Scientist: The target is a methylated-DNA-[protein]-cysteine S-methyltransferase DNA binding domain-containing protein from Actinomycetota, possibly just one domain of it: MVTDTFDTHVAAVLGRLEPGEVVTYGEVAQEAGYPGAARAVGRLLATSDGEFPWWRVVTAQGRLVPGHEVEHARRLRAEGVEVANGKVAFRRARK

The starting design is a 77-residue minibinder: PPLTRFQRGIADSFLRELKEEIPGATLAQARRALARFLIEEFGDGGEEDTDESPEDRADFEAFWRDFRDEIEEALRQ

Predicted structure:
């Protein structure tokens, strides 16, 4: 049951992302109300069937989803996000 | 249940890395490697992780259960 609550909150955060927005796994966790749960967000995405806007979530280093790097980059570029050397080139404001 | 298309891409990437880093890995080694892989590839590296709940472990167990057959087959290669 708690897993369903976590999933529901994370899904809500992901559903609010707009095209061109890129966030980190840790930012999703914090916004969902679970600061420090970046790994759990990552596991949620990894075990999903790809229904979430997963391409809008990267690591703090800008790393793309393993095994989906070409599609990930394509989706981000279609939304105007720069991808270079297999990474998102952005400046995440420190929190 | 069979892996989704999304999960398959992740599994293939993991298996490629596993075979490169731990040739001849046992199933137990592969399980531990998978846990680290998910942390490294989907975590931020920050280690202010709170005490993770049993639900977080249950998520890993579900992932492992779904991927185990694919991993076992790959280890036989």
């Amino acid at each position: 049951m708690v897993t369903d609550t976590f999933d529901t909150h994370v899904a809500a955060v992901l559903g609010r992302l707009e095209p061109g927005e890129v966030v980190t796994y840790g930012e999703v966790a914090q916004e969902a109300g679970y600061p420090g749960a970046a790994r759990a967000v990552g596991r949620l995405l990894a075990t999903s069937d790809g229904e979430f806007p997963w391409w809008r979530v990267v690591t703090a280093q800008g790393r793309l989803v393993p095994g989906h790097e070409v599609e990930h980059a394509r989706r981000l570029r279609a939304e105007g996000v720069e991808v270079a050397n297999g990474k998102v080139a952005f400046r995440r404001a420190r929190k | 249940p069979p892996l989704t298309r999304f999960q398959r891409g992740i599994a293939d990437s993991f298996l490629r890395e596993l075979k490169e880093e731990i040739p001849g890995a046992t199933l137990a080694q592969a399980r531990r490697a998978l846990a680290r892989f998910l942390i490294e590839e989907f975590g931020d590296g920050g280690e202010e992780d709170t005490d993770e709940s049993p639900e977080d472990r249950a998520d890993f167990e579900a992932f492992w259960r779904d991927f185990r057959d694919e991993i076992e087959e790959a280890l036989r290669q």

Where do the two meet?

Colleague: The site includes a target helix carrying Arg39, Ala40, Gly42, Arg43 and Ala46, along with Tyr25, Trp54 and a loop bearing Arg63, Val65, Pro66 and His68. It mixes positive charges with nonpolar surface. All the structures and outcomes here are computed predictions, and none is measured.

Scientist: What happens with isoleucine in place of Phe42, in the binder's second helix?

Colleague: That is expected to reduce affinity sharply. The phenylalanine lies against the target's Tyr25, Gly42, Ala46, Val65 and Pro66, whereas the isoleucine variant cannot be placed reliably on the target. A shorter, branched side chain probably cannot cover the same surface. The starting design remains the running best.

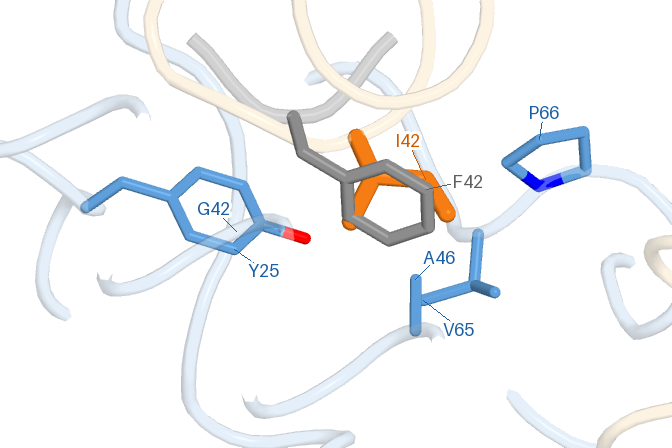
Isoleucine (orange) in place of Phe42 (gray), with the target's Tyr25, Gly42, Ala46, Val65 and Pro66 in blue. Each close-up shows one of several predicted models, with close polar atoms joined by dashes; the text goes by what most predictions agree on, which may be fewer bonds.

Scientist: And next door, asparagine in place of Glu41?

Colleague: This edit is expected to enhance affinity, and it is carried forward. Glutamate forms a salt bridge with the target's Arg63 and touches Pro66; asparagine keeps only the Pro66 contact. A shorter, neutral group may fit more comfortably, though the contacts alone don't explain the gain.

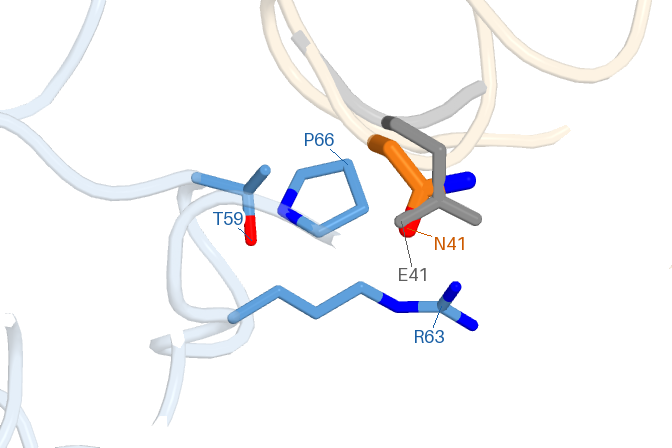
Asparagine in place of Glu41, with the target's Thr59, Arg63 and Pro66.

Scientist: In the third helix, how does glutamate in place of Ala62 fare?

Colleague: Enhanced affinity is predicted, making this the running best. Alanine hardly reaches the target's Arg43, while glutamate lies along it and forms a salt bridge. The added reach and the complementary charge may both help. The binder's Asp44 also gains contact with the target's Ala60.

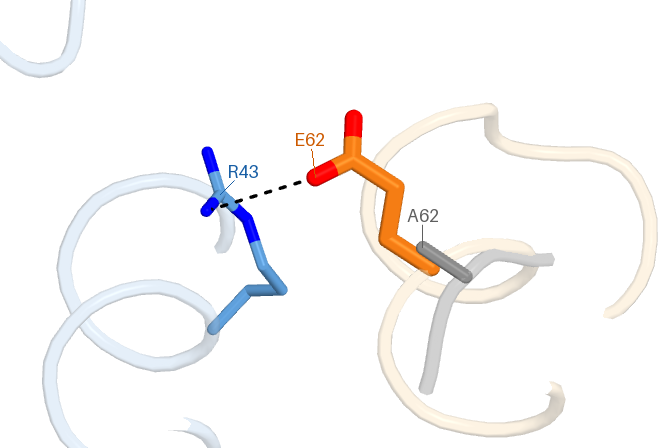
Glutamate in place of Ala62, beside the target's Arg43.

Scientist: What about threonine in place of Phe6, in the binder's first helix?

Colleague: It is expected to reduce affinity, so phenylalanine stays. The ring touches the target's Asp49, Gly50, Trp54, Val65 and His68. Threonine retains the backbone hydrogen bond to His68 but rests only against Ala46, and neighbouring hydrogen bonds rearrange. It seems too small to span this patch.

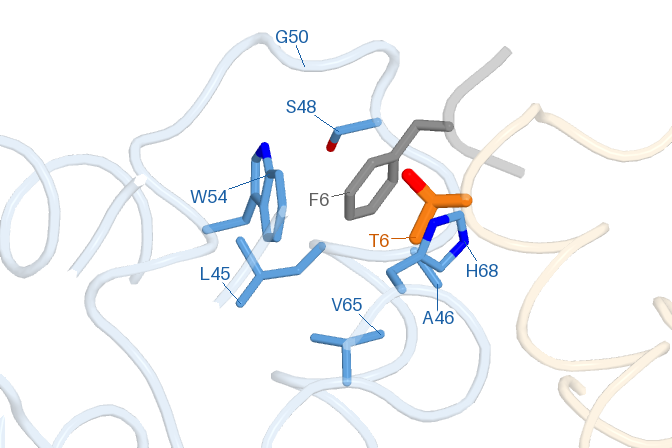
Threonine in place of the binder's Phe6, with target residues including Ala46, Trp54, Val65 and His68.

Scientist: The next step puts alanine in place of Asp59, in the third helix.

Colleague: The prediction is enhanced affinity, and alanine joins the running best. Aspartate sits against the target's Arg39, Ala40 and Arg43 without a salt bridge to either arginine. Alanine still meets Ala40 and Arg43, plausibly without the cost of stripping water from an unpaired charge. Elsewhere, the binder's Phe6 trades the target's Asp49 for Leu45 and Ala46.

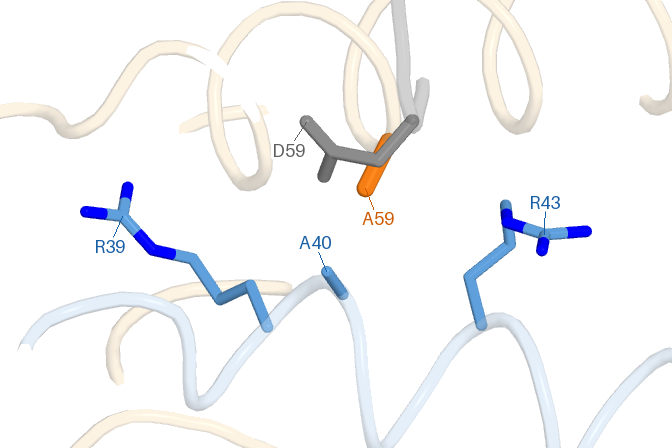
Alanine in place of Asp59, with the target's Arg39, Ala40 and Arg43.

Scientist: And glutamine in place of Glu55, a turn earlier?

Colleague: Predicted affinity is about the same, and the edit is not kept. Both side chains lie against the target's Phe6, Tyr34 and Ala37, suggesting that this contact does not depend on charge.

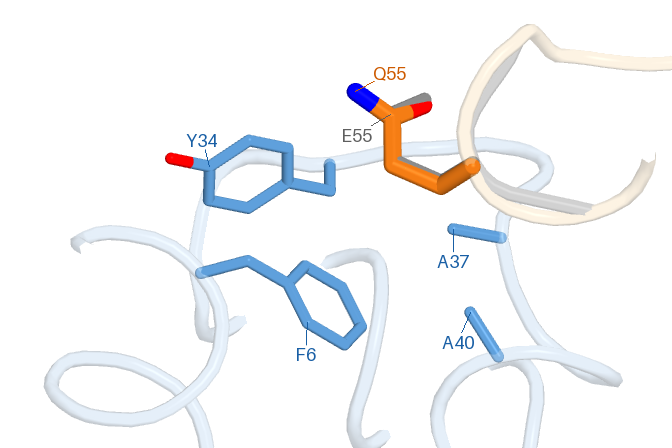
Glutamine in place of Glu55, with the target's Phe6, Tyr34, Ala37 and Ala40.

Scientist: What does leucine in place of Ala59 do?

Colleague: A large reduction in affinity is expected, so alanine remains. Leucine keeps the contacts with the target's Ala40 and Arg43 and adds the target's Phe6. However, the binder's Phe42 loses the target's Arg39, and contacts along the first helix shift. Bulk here may stop the binder from seating closely, even as it adds a local contact.

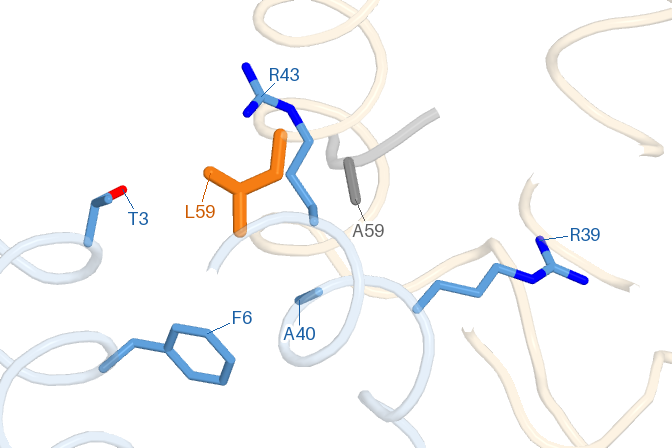
Leucine in place of Ala59, with the target's Thr3, Phe6, Arg39, Ala40 and Arg43.

Scientist: Back in the first helix, how about histidine in place of Arg5?

Colleague: Little change in affinity is expected, and arginine stays. Its salt bridge to the target's Glu71 disappears, and histidine only grazes the target's His68. That bridge apparently contributes little, as is common for charge pairs exposed to water.

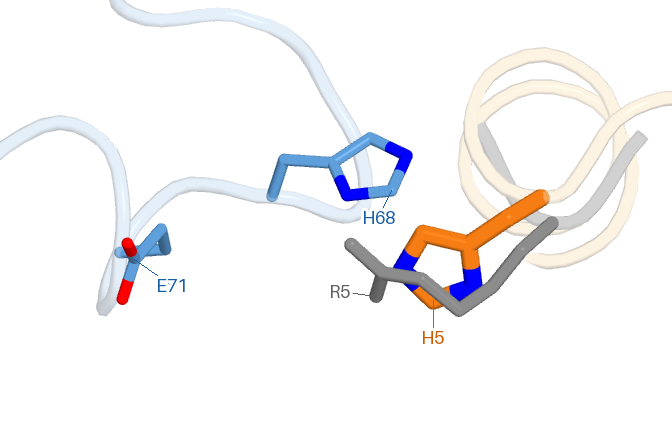
Histidine in place of Arg5, with the target's His68 and Glu71.

Scientist: And tryptophan in place of Phe37, in the second helix?

Colleague: This step leaves predicted affinity essentially level, so the running best holds. Either ring rests on the target's Pro66. Aromatic faces generally pair well with proline, and the larger ring finds no additional partner.

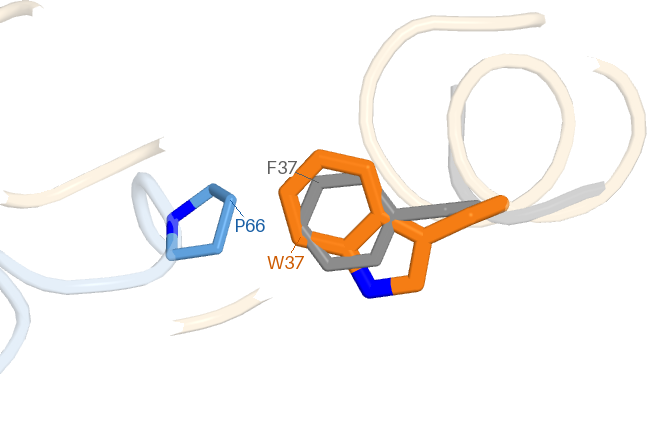
Tryptophan in place of Phe37, beside the target's Pro66.

Scientist: What comes of arginine in place of Phe42?

Colleague: It is expected to reduce affinity greatly and is set aside. In the running best, phenylalanine contacts the target's Tyr25, Arg39, Gly42 and Pro66. Arginine hydrogen-bonds to Tyr25 and the Gly42 backbone but gives up Arg39 and Pro66, and the binder's Phe63 loses the target's Arg43 and Ala46. Together with the isoleucine result, this suggests a need for a broad, nonpolar ring.

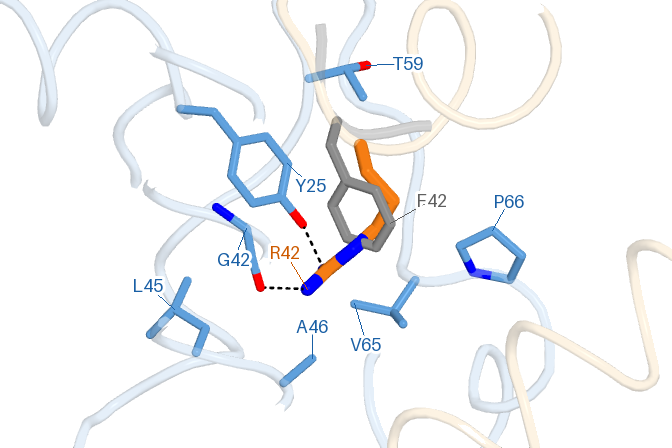
Arginine in place of Phe42, with target residues including Tyr25, Gly42 and Pro66.

Scientist: In the same helix, what about tyrosine in place of Leu38?

Colleague: Reduced affinity is predicted, so leucine is retained. Leucine leans on the target's Arg39. Tyrosine does too, adding a hydrogen bond to that residue's backbone and a contact with Arg43. Meanwhile, the binder's Phe6 loses the target's Leu45, Ala46 and Val65, so accommodating the ring may cost more elsewhere than it gains locally.

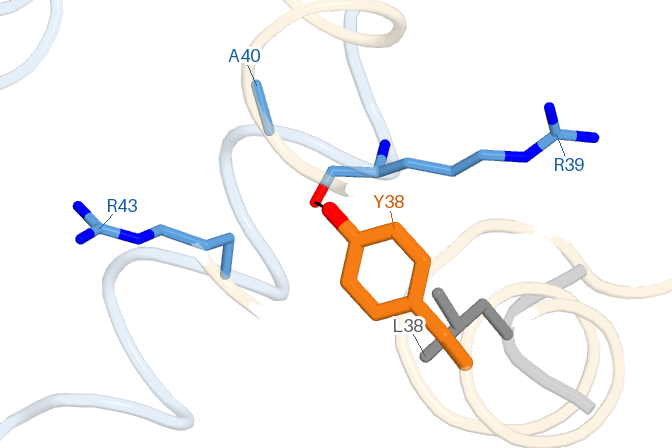
Tyrosine in place of Leu38, with the target's Arg39, Ala40 and Arg43.

Scientist: How does isoleucine in place of Phe37 compare?

Colleague: Affinity is expected to fall steeply, and the edit is dropped. Phenylalanine covers the target's Pro66, while isoleucine makes no consistent contact. The binder's Asp56 also loses a hydrogen bond to the target's Ala38 backbone. Since tryptophan is tolerated, the reach or flat face of a ring probably matters beyond simple hydrophobicity.

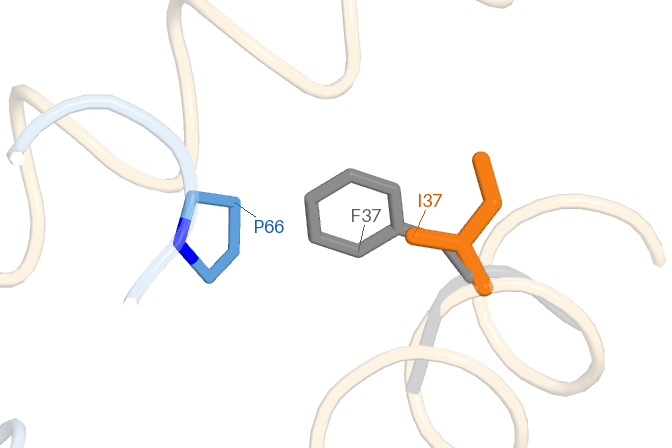
Isoleucine in place of Phe37, beside the target's Pro66.

Scientist: In the loop after the second helix, a step puts glutamate in place of Asp44.

Colleague: No appreciable change in affinity is predicted, so aspartate stays. It only brushes the target's Gly26, Ala38 and Ala60. The longer glutamate settles against Gly26 and Ala38 and hydrogen-bonds to the Gly36 backbone. Perhaps the cost of ordering a flexible side chain offsets those contacts.

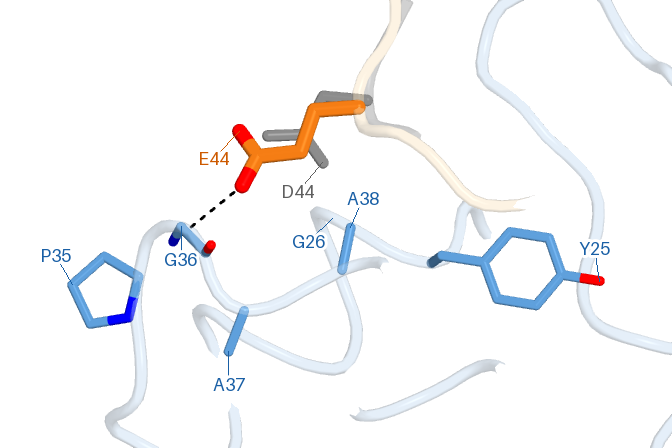
Glutamate in place of Asp44, with target residues including Gly26, Gly36 and Ala38.

Scientist: And leucine in place of Glu62?

Colleague: Expected affinity barely moves, and the running best keeps glutamate. Leucine cannot form the salt bridge to the target's Arg43, but it still lies against that residue and also reaches the target's Met1. The binder's Asp66 now pairs with Arg43, which may compensate. The advantage over alanine could therefore owe as much to reach as to charge.

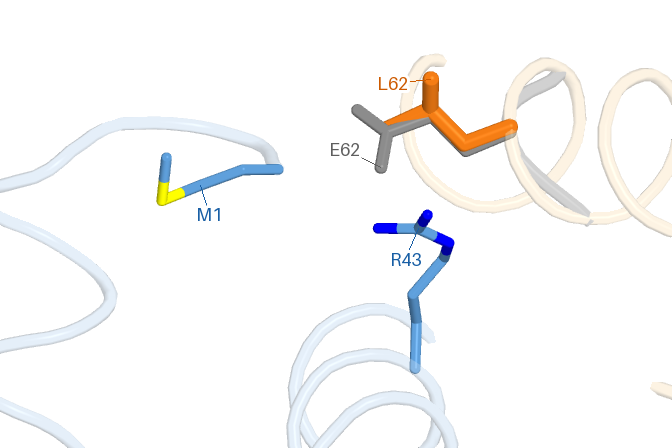
Leucine in place of Glu62, with the target's Met1 and Arg43.

Scientist: Near the start of the third helix, what happens with arginine in place of Asp56?

Colleague: That is expected to reduce affinity severely, so it is not adopted. Aspartate hydrogen-bonds to the backbone of the target's Ala38, Arg39 and Ala40 and forms a salt bridge with Arg39. Arginine exchanges all this for a hydrogen bond to the Gly36 backbone. The first turn of a helix exposes backbone NH groups, and arginine's side chain cannot accept their hydrogen bonds. Arg39 may also repel it.

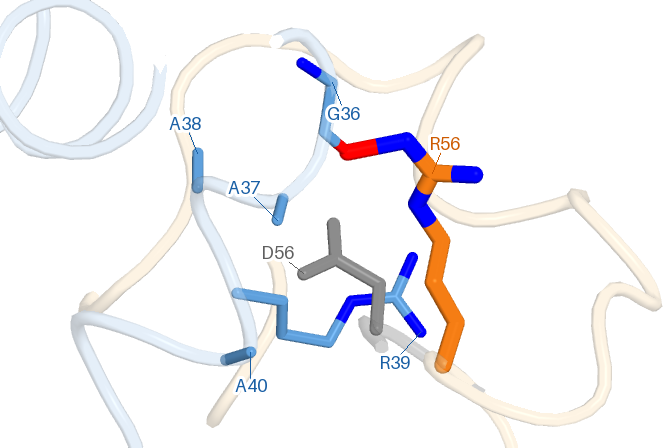
Arginine in place of Asp56, with the target's Gly36 through Ala40.

Scientist: What about asparagine in place of Asp56?

Colleague: Affinity is predicted to stay about the same, and aspartate remains. Asparagine lacks the salt bridge but still touches the target's Ala37 and Arg39, and it hydrogen-bonds to the backbone of Gly36, Arg39 and Ala40. Contacts from the binder's loop also rearrange. A compact hydrogen-bond acceptor appears more important here than a negative charge.

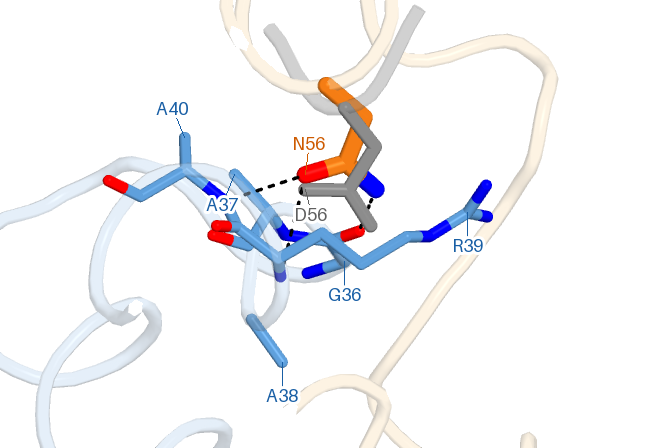
Asparagine in place of Asp56, with the target's Gly36 through Ala40.

Scientist: And methionine in place of the binder's Phe6?

Colleague: This edit is expected to enhance affinity and enters the running best. Methionine gives up the target's Leu45 and Val65 but keeps Ala46, Trp54 and His68, including the backbone hydrogen bond. The binder's Thr4 gains a hydrogen bond to the Ala46 backbone, and the backbone of its Arg5 gains one to His68. Unlike threonine, methionine reaches Trp54, and its flexibility may let its neighbours settle better.

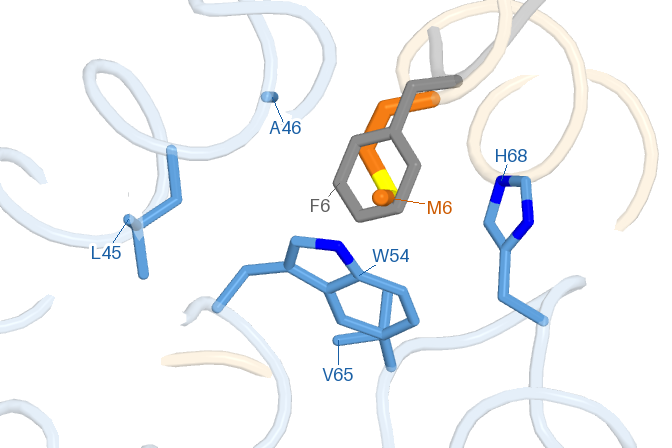
Methionine in place of the binder's Phe6, with the target's Leu45, Ala46, Trp54, Val65 and His68.

Scientist: Which design comes out best overall?

Colleague: The one with methionine in place of Phe6, asparagine in place of Glu41, alanine in place of Asp59 and glutamate in place of Ala62. Its interface is modelled with confidence, and its affinity is expected to be greatly enhanced over the start.

Its sequence is: PPLTRMQRGIADSFLRELKEEIPGATLAQARRALARFLIENFGDGGEEDTDESPEDRAAFEEFWRDFRDEIEEALRQ

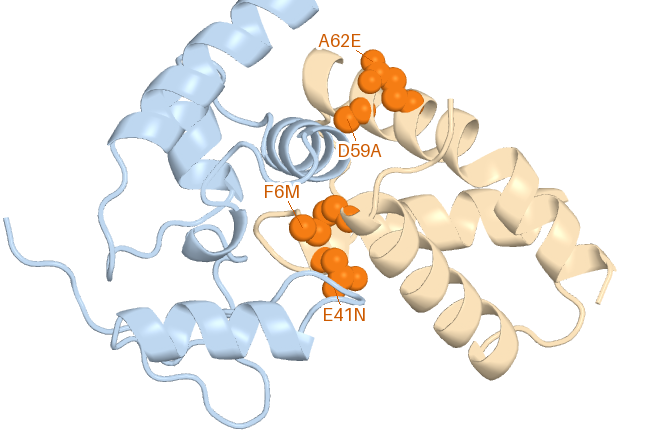
The whole final complex, with the target pale blue, the binder pale orange and the side chains that differ from the start as orange spheres.

Scientist: So what does this target want from a binder?

Colleague: The predictions favor aromatic anchors on the binder's second helix: phenylalanine at 42, against the target's Tyr25, Gly42 and Pro66, and phenylalanine or tryptophan at 37, over Pro66. Nearby, they prefer leucine to tyrosine at 38, and asparagine to glutamate at 41, where the final design hydrogen-bonds to the target's Arg63.

On the third helix, they favor aspartate or asparagine at 56 to meet the target's backbone around Arg39, a small alanine at 59, and a side chain at 62 long enough to lie along the target's Arg43. On the first helix, position 6 does best with a long, flexible, nonpolar side chain reaching the target's Trp54 and His68. Binder positions 5, 44 and 55 tolerate the alternatives tried.

The predictions argue against threonine at 6, and most strongly against isoleucine at either aromatic anchor, arginine at 42 or 56, and the bulk of leucine at 59.